Substitutions in a nanobody modelled against an aldo/keto reductase

The site on this aldo/keto reductase from Pseudomonadota mixes acidic and basic side chains with aliphatic and aromatic ones, many of them on loops. A binder covering it has to shield the nonpolar patches while supplying partners for polar groups that lose their water. All structures and binding outcomes described here came from computation, not experiment.

Target sequence: MQFKPLGHTGINLPEICLGTMTFGEQNTQQEAFEQLNYALEHGLYFWDTAEMYSVPPKPETYGATETILGNWFAQHGQRDKVFLASKIAGPGFGGTHIRDGHTKFNSEHISQAIDGSLKRLKTDYIDLYQLHWPERHTNFFGTLAYGNQQAQNDYDTTPLEETLLALQKEINRGRIRYIGLSNETPWGTMKFLQLAENLALLQIVG

Starting nanobody (VHH): QVQLVESGGGLVQVGGSLRLSCVVSGSSSPIRYVGWYRQAPGKRREMVADIPSAGLKLYAGSVKGRFTISRDNAKKTSYLQMNNVKPEDTGVYYCRLFQGGDYWGQGTQVTVSS

Here is the predicted structure of the unmutated complex.
Amino acid sequence: MQFKPLGHTGINLPEICLGTMTFGEQNTQQEAFEQLNYALEHGLYFWDTAEMYSVPPKPETYGATETILGNWFAQHGQRDKVFLASKIAGPGFGGTHIRDGHTKFNSEHISQAIDGSLKRLKTDYIDLYQLHWPERHTNFFGTLAYGNQQAQNDYDTTPLEETLLALQKEINRGRIRYIGLSNETPWGTMKFLQLAENLALLQIVG
Amino acid sequence: QVQLVESGGGLVQVGGSLRLSCVVSGSSSPIRYVGWYRQAPGKRREMVADIPSAGLKLYAGSVKGRFTISRDNAKKTSYLQMNNVKPEDTGVYYCRLFQGGDYWGQGTQVTVSS
């Protein structure tokens, strides 16, 4: 098993992580359990999920992937063998069905997202919690979506410092262990890291 | 209110062993997370190991296989067993706790000598 560092922590995790985005759409719970059991048996203990899964995002399968993982944890009692990553959905992608459209990265919405994920996952903590995509408008999941956004809804974009403080609060509560970024621009990544250093109290790993 | 007190540091020969303890007081709640960090002279504080309430222990690559983190929830105590120590393990060792806030102990010195 090959290992890679988690950010700048010096902690090594398996290079390969188990993606779960098809659980509850293309894969039944039984098929998902077979994959989870096989992965753990072979030392693949780094599992990656998200609140918005399954993919493609639909109201009918929203949260299904986390629910299937939670059922696995409840049946097998092996939460302590898994390094579990999940993600909070931002606005504009995945539709309004996620948390009734409360998908900003402010303290209230982050708390709600973690509440939901912990309930579906049937655990009291997440090892790595990631911002699934930026709250601000970017050309990440579709150029047309960003271009159309210039004539868009009035979004009150959460300042990046406020997001970091909200995530730090959840670390202090013991509900998330490490924080990460997904589908972020180089600018956004550098800005988050700069703010984390300036605050001195935040522990951001990747 | 919450206080962390490390103990068990001292002088240890290369290849030897040492056991550090971190006692948490001033909290009635169960401890969810404990981490051990170290700081060598002139270097930044670095993570050594951590342990959540019921979960996978994580270790820095430099200590994996040599150090073991553990906890005794009844005593609200975390332990860092240091085996096969090396000169680069020299530094001040701190425990860290997340319990409604971010808390650090005062540190305990570990010196590895030849």

Numbering is sequential along each chain and follows no antibody scheme. In the starting model, the binder's CDR2 lay against target I11, Y45, F83 and R177, its CDR1 reached target D124, and its CDR3 met target I171 and N172. Each step made one substitution in the best design so far and was compared with that design.

Step 1. Q to A at position 99 shortened a CDR3 residue that only grazed target N172. The substitution was predicted to weaken binding greatly. The variant could not be placed reliably on the target, and so small a contact did not explain the loss.

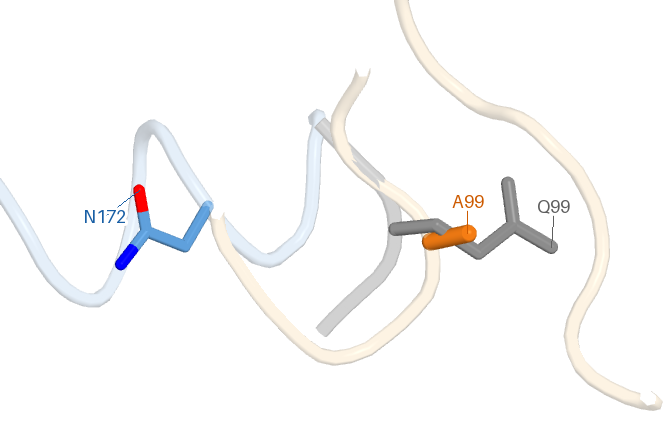
Q to A at position 99 beside target N172, with the old side chain gray, the new one orange and target residues blue. Each close-up shows one of several predicted models, with close polar atoms joined by dashes; the description keeps to bonds found in a majority of the models.

Step 2. D to S at position 50, in CDR2, replaced an aspartate that formed a salt bridge with target R177 and a hydrogen bond with target Y178. The variant scored far below the starting design. Its placement was uncertain, probably because a short, neutral serine could not stand in for the carboxylate.

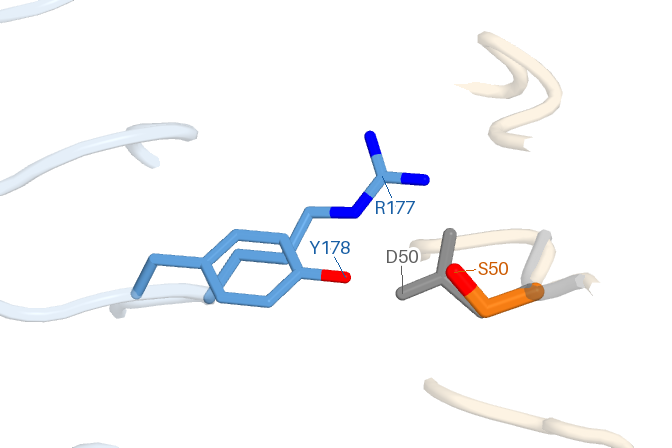
D to S at position 50, overlaid on the earlier pose, with target R177 and Y178.

Step 3. L to Q at position 58 altered a CDR2 leucine resting against target I11, F83 and R177. This was predicted to be very harmful. No dependable complex emerged, which suggested that a polar amide suited this largely nonpolar patch poorly.

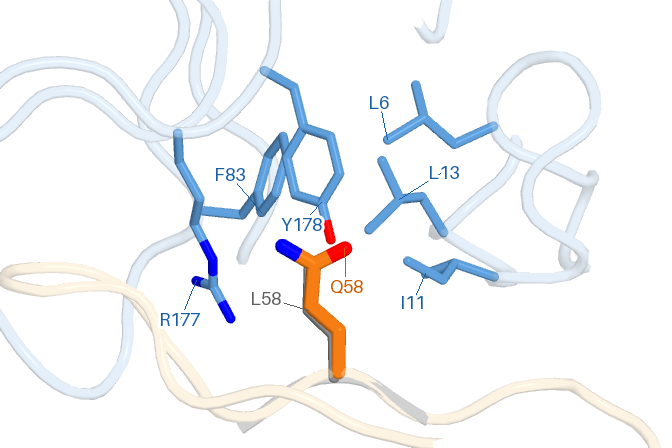
L to Q at position 58, overlaid on the earlier pose, near target I11, F83 and R177.

Step 4. F to Y at position 98 added a hydroxyl to a CDR3 ring lying against target I171 and N172. By the score, the variant was inferior. Its binding mode was unresolved, though the hydroxyl may have lacked room or a partner.

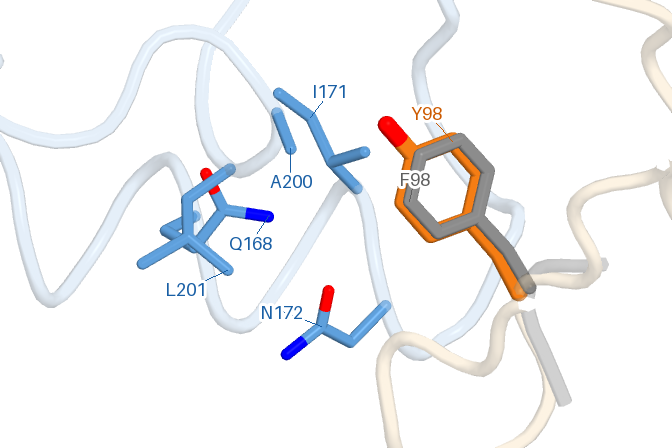
F to Y at position 98, near target Q168, I171 and N172.

Step 5. D to R at position 50 reversed the charge of the residue paired with target R177 and Y178. Predicted binding weakened sharply. The model settled on no reliable arrangement, as might be expected with a positive charge facing the target's arginine.

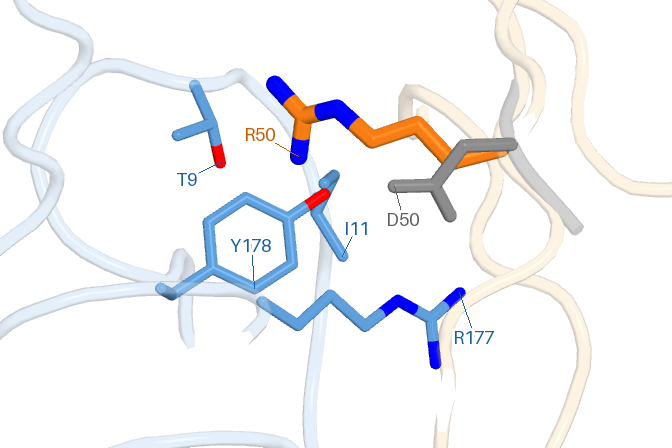
D to R at position 50, overlaid on the earlier pose, near target I11, R177 and Y178.

Step 6. G to L at position 101 put a branched side chain on a CDR3 glycine that brushed target N172. The result fell far below the starting design in score. Its position on the target was doubtful, and the loop may have needed glycine's small size or backbone freedom.

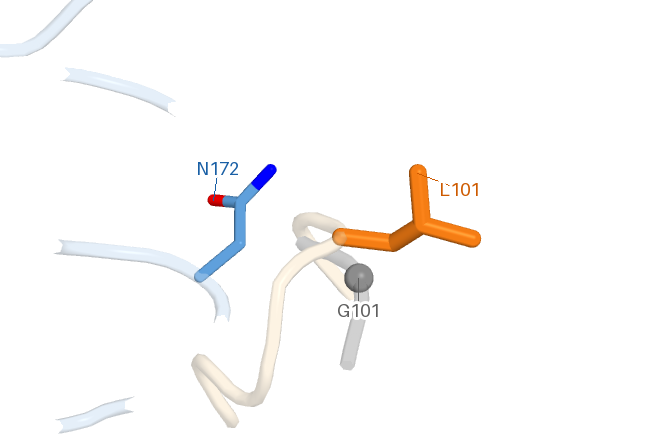
G to L at position 101, overlaid on the earlier pose, with target N172.

Step 7. D to P at position 50 exchanged the partner of target R177 and Y178 for a rigid ring. A large loss of binding was predicted. Again the pose was unreliable. Proline may have strained the backbone, but the feature shared with serine and arginine was the missing negative charge.

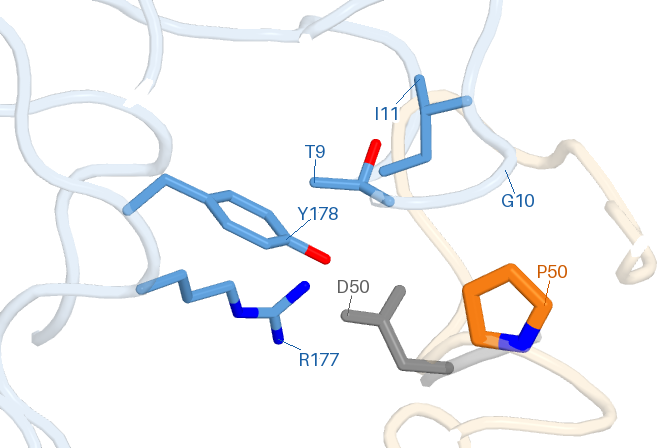
D to P at position 50, near target I11, R177 and Y178.

Step 8. P to N at position 52 replaced a CDR2 proline in contact with target Y125 and R177. The substitution was predicted to strengthen binding greatly, and the variant became the best design so far. N52 hydrogen-bonded to the backbone of target D80, and the pose shifted. Binder R32 and Y33 gained contact with target Y125 and R177, respectively, and binder Y37 hydrogen-bonded to target Y178. In exchange, binder R32 left target G174, while binder A54 and L56 lost backbone hydrogen bonds to target Y125 and D80. The amide, a donor that proline lacks, probably helped seat the whole face differently.

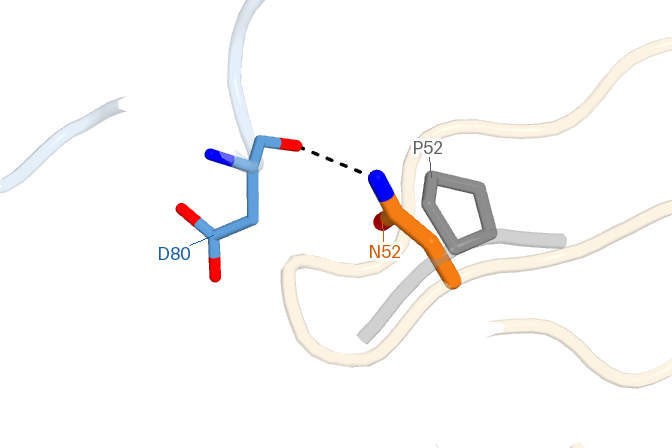
P to N at position 52 with target D80, the old binder overlaid on the new pose.

Step 9. G to K at position 101 was made on the N52 design, where this glycine skimmed target N172, R173 and G174. It was predicted to be harmful. The lysine kept only a faint contact with target N172, and binder D102 came away from target I171, suggesting a disturbed loop.

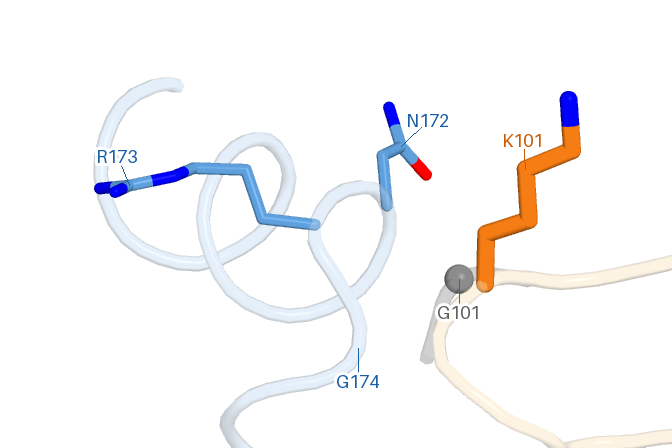
G to K at position 101, with target N172, R173 and G174.

Step 10. F to L at position 98 removed a ring that now lay against target Y125, G174, I176 and R177. The variant scored below the best design so far. The leucine met target I171 instead. Binder L56 gained contact with target F83, but binder Y37, S53 and D102 lost their links to target Y178, D80 and I171, respectively. The smaller side chain apparently could not fill the ring's place.

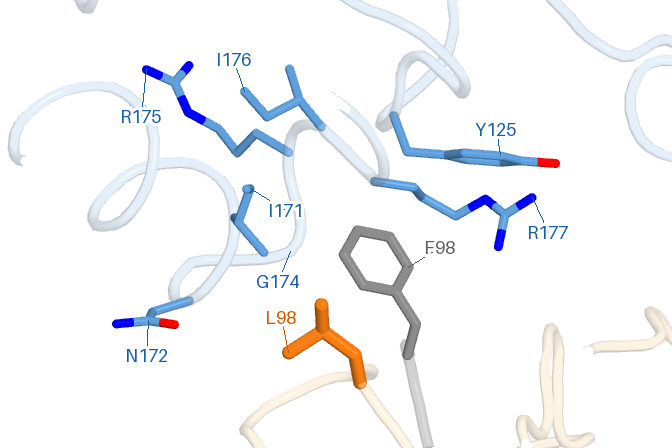
F to L at position 98, among target Y125, I171, G174, I176 and R177.

Step 11. Y to S at position 59 trimmed a CDR2 residue whose backbone hydrogen-bonded to that of target N12. The change was predicted to be harmless but offered no clear gain, and it was not kept. The bond survived, as it needed no particular side chain. Elsewhere, binder R45 and R96 gained contacts with target L202 and Q203.

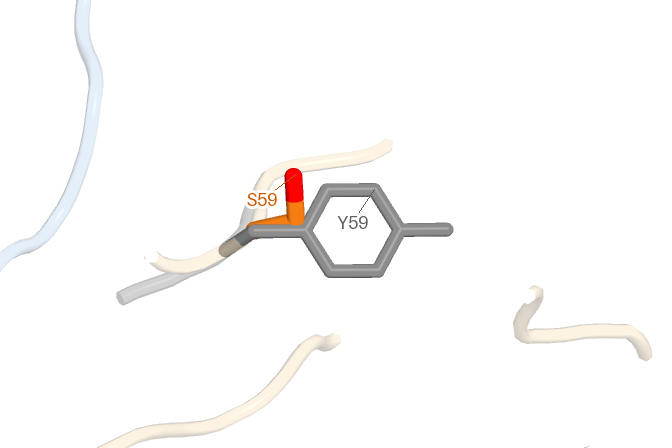
Y to S at position 59, with no target residue close enough to be drawn.

Step 12. G to E at position 100 added an acidic side chain where CDR3 lightly touched target R173 and G174. The score was essentially unchanged, and glycine stayed. The glutamate made the same marginal contacts without a salt bridge, so it probably remained mostly in solvent.

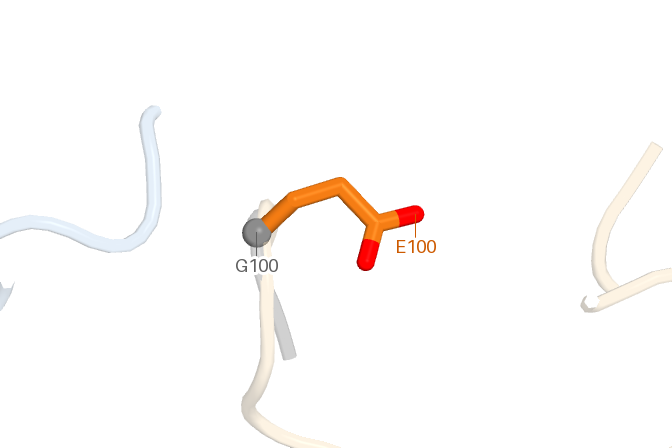
G to E at position 100, with no target residue near enough to appear.

Step 13. G to Y at position 101 introduced an aromatic ring at the glycine bordering target N172, R173 and G174. This was predicted to weaken binding. The contacts stayed as faint as before and did not explain the result. With leucine and lysine also disfavored, a need for glycine in the loop itself seemed plausible.

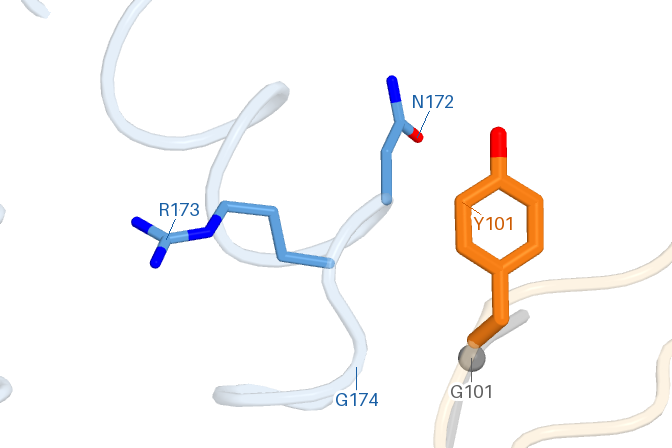
G to Y at position 101, with target N172, R173 and G174.

Step 14. F to R at position 98 put a positive charge in place of the ring seated against target Y125, G174, I176 and R177. The variant was far inferior by the score. The arginine lay against target I171 and hydrogen-bonded to its backbone, while binder Y37 lost target Y178 and binder D102 lost target I171. Taken with tyrosine and leucine, this implied a preference for a plain, nonpolar ring.

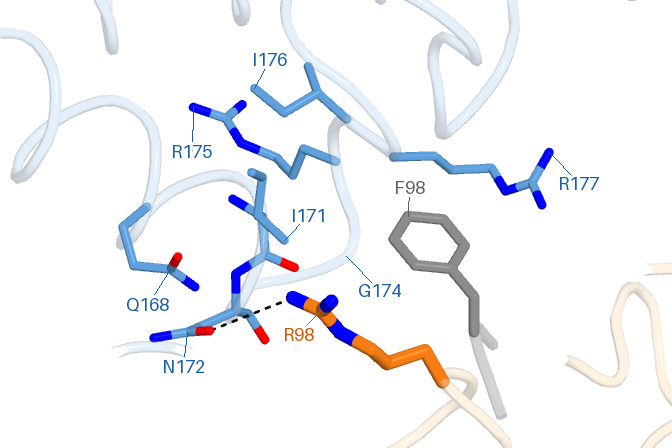
F to R at position 98, near target I171, G174, I176 and R177.

Step 15. L to D at position 56 made an acid of the CDR2 leucine leaning on target Y45. Binding was predicted to suffer severely. No trustworthy pose was obtained. The carboxylate likely gave up nonpolar contact, and may have been repelled by nearby target D80.

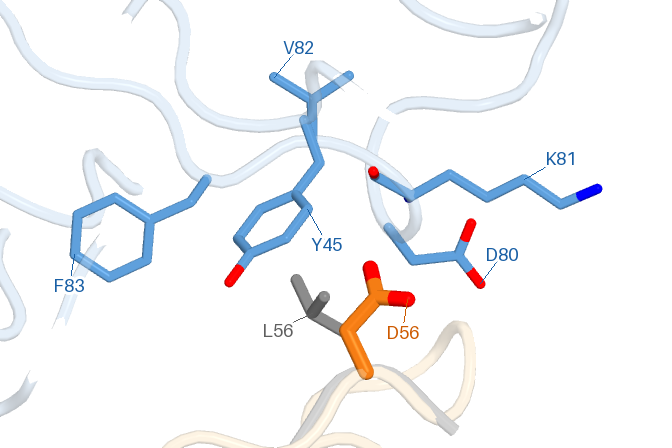
L to D at position 56, overlaid on the earlier pose, near target Y45, D80, K81 and F83.

Step 16. Y to W at position 33 enlarged a CDR1 residue that touched target Y125 and R177 and hydrogen-bonded to target D127. The substitution was predicted to be helpful and was carried forward with N52. The tryptophan kept the bond to D127 and the contact with R177, though not that with Y125. Its indole could offer an NH to the carboxylate and a broader face to the arginine, which may account for the gain.

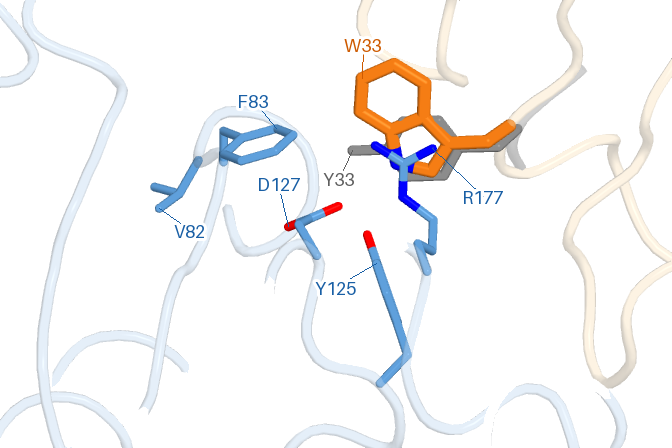
Y to W at position 33, with target F83, Y125, D127 and R177.

Step 17. N to I at position 52 swapped the amide bonded to the backbone of target D80 for a hydrocarbon of similar size. It scored far below the best design so far. The pose shifted, with I52 against target F83 and Y178. Binder S53 gained hydrogen bonds to target Y125 and D127, and binder A54 met target Y45. However, binder W33 and Y37 lost their bonds to target D127 and Y178, and binder M47 left target I11. Like proline, isoleucine had no side-chain donor, which probably cost it the favored pose.

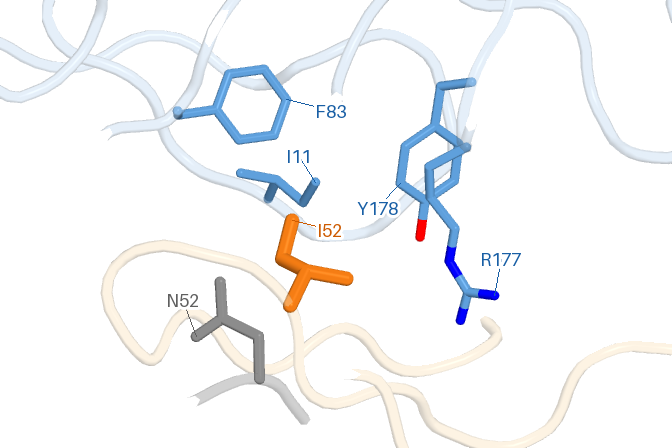
N to I at position 52 near target I11, F83, R177 and Y178, the old binder overlaid on the new pose.

Step 18. D to E at position 102 lengthened a CDR3 acid in contact with target I171. Predicted binding hardly moved, and aspartate was retained. The glutamate kept that contact, which apparently tolerated either length.

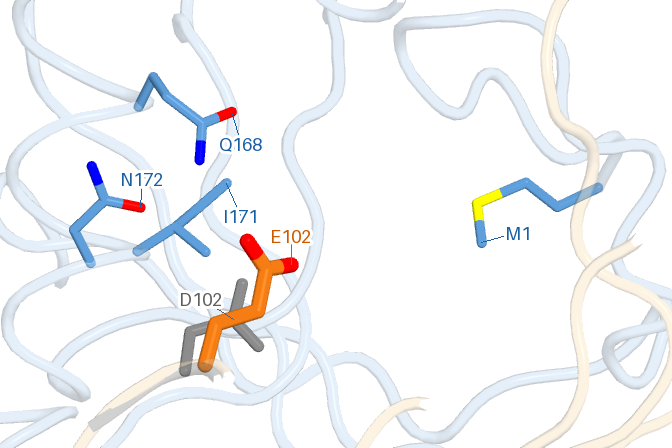
D to E at position 102, near target Q168, I171 and N172.

The best design overall, from step 16, combined P to N at position 52 with Y to W at position 33. It scored far above the starting design, and its interface was modelled with confidence.

Final nanobody: QVQLVESGGGLVQVGGSLRLSCVVSGSSSPIRWVGWYRQAPGKRREMVADINSAGLKLYAGSVKGRFTISRDNAKKTSYLQMNNVKPEDTGVYYCRLFQGGDYWGQGTQVTVSS

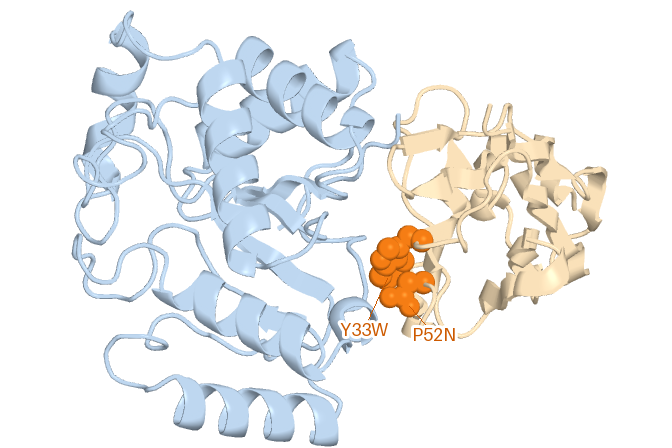
The final complex, with the target pale blue, the binder pale orange and side chains that differ from the start as orange spheres.

The predictions favored a binder built around target R177 and its neighbors. They called for aspartate at binder position 50 to pair with R177 and Y178, and preferred tryptophan at position 33 to lie against R177 and bond to D127. At position 52, they favored a small hydrogen-bond donor, asparagine, for the backbone of target D80. The nonpolar contacts were best served by binder L56 against target Y45, binder L58 against target I11 and F83, and binder F98 against target Y125, G174, I176 and R177. The salt bridge from binder R32 to target D124 and the hydrogen bond from binder Y37 to target Y178 also featured in the final model, but neither residue was varied.

The models disfavored removing the acid at position 50, placing proline or isoleucine at 52, putting a charged or polar group at 56 or 58, and replacing the phenylalanine at 98. They also favored leaving binder Q99 and G101 alone, despite their slight contacts. Positions 59, 100 and 102 each tolerated the substitution tried, without predicted benefit.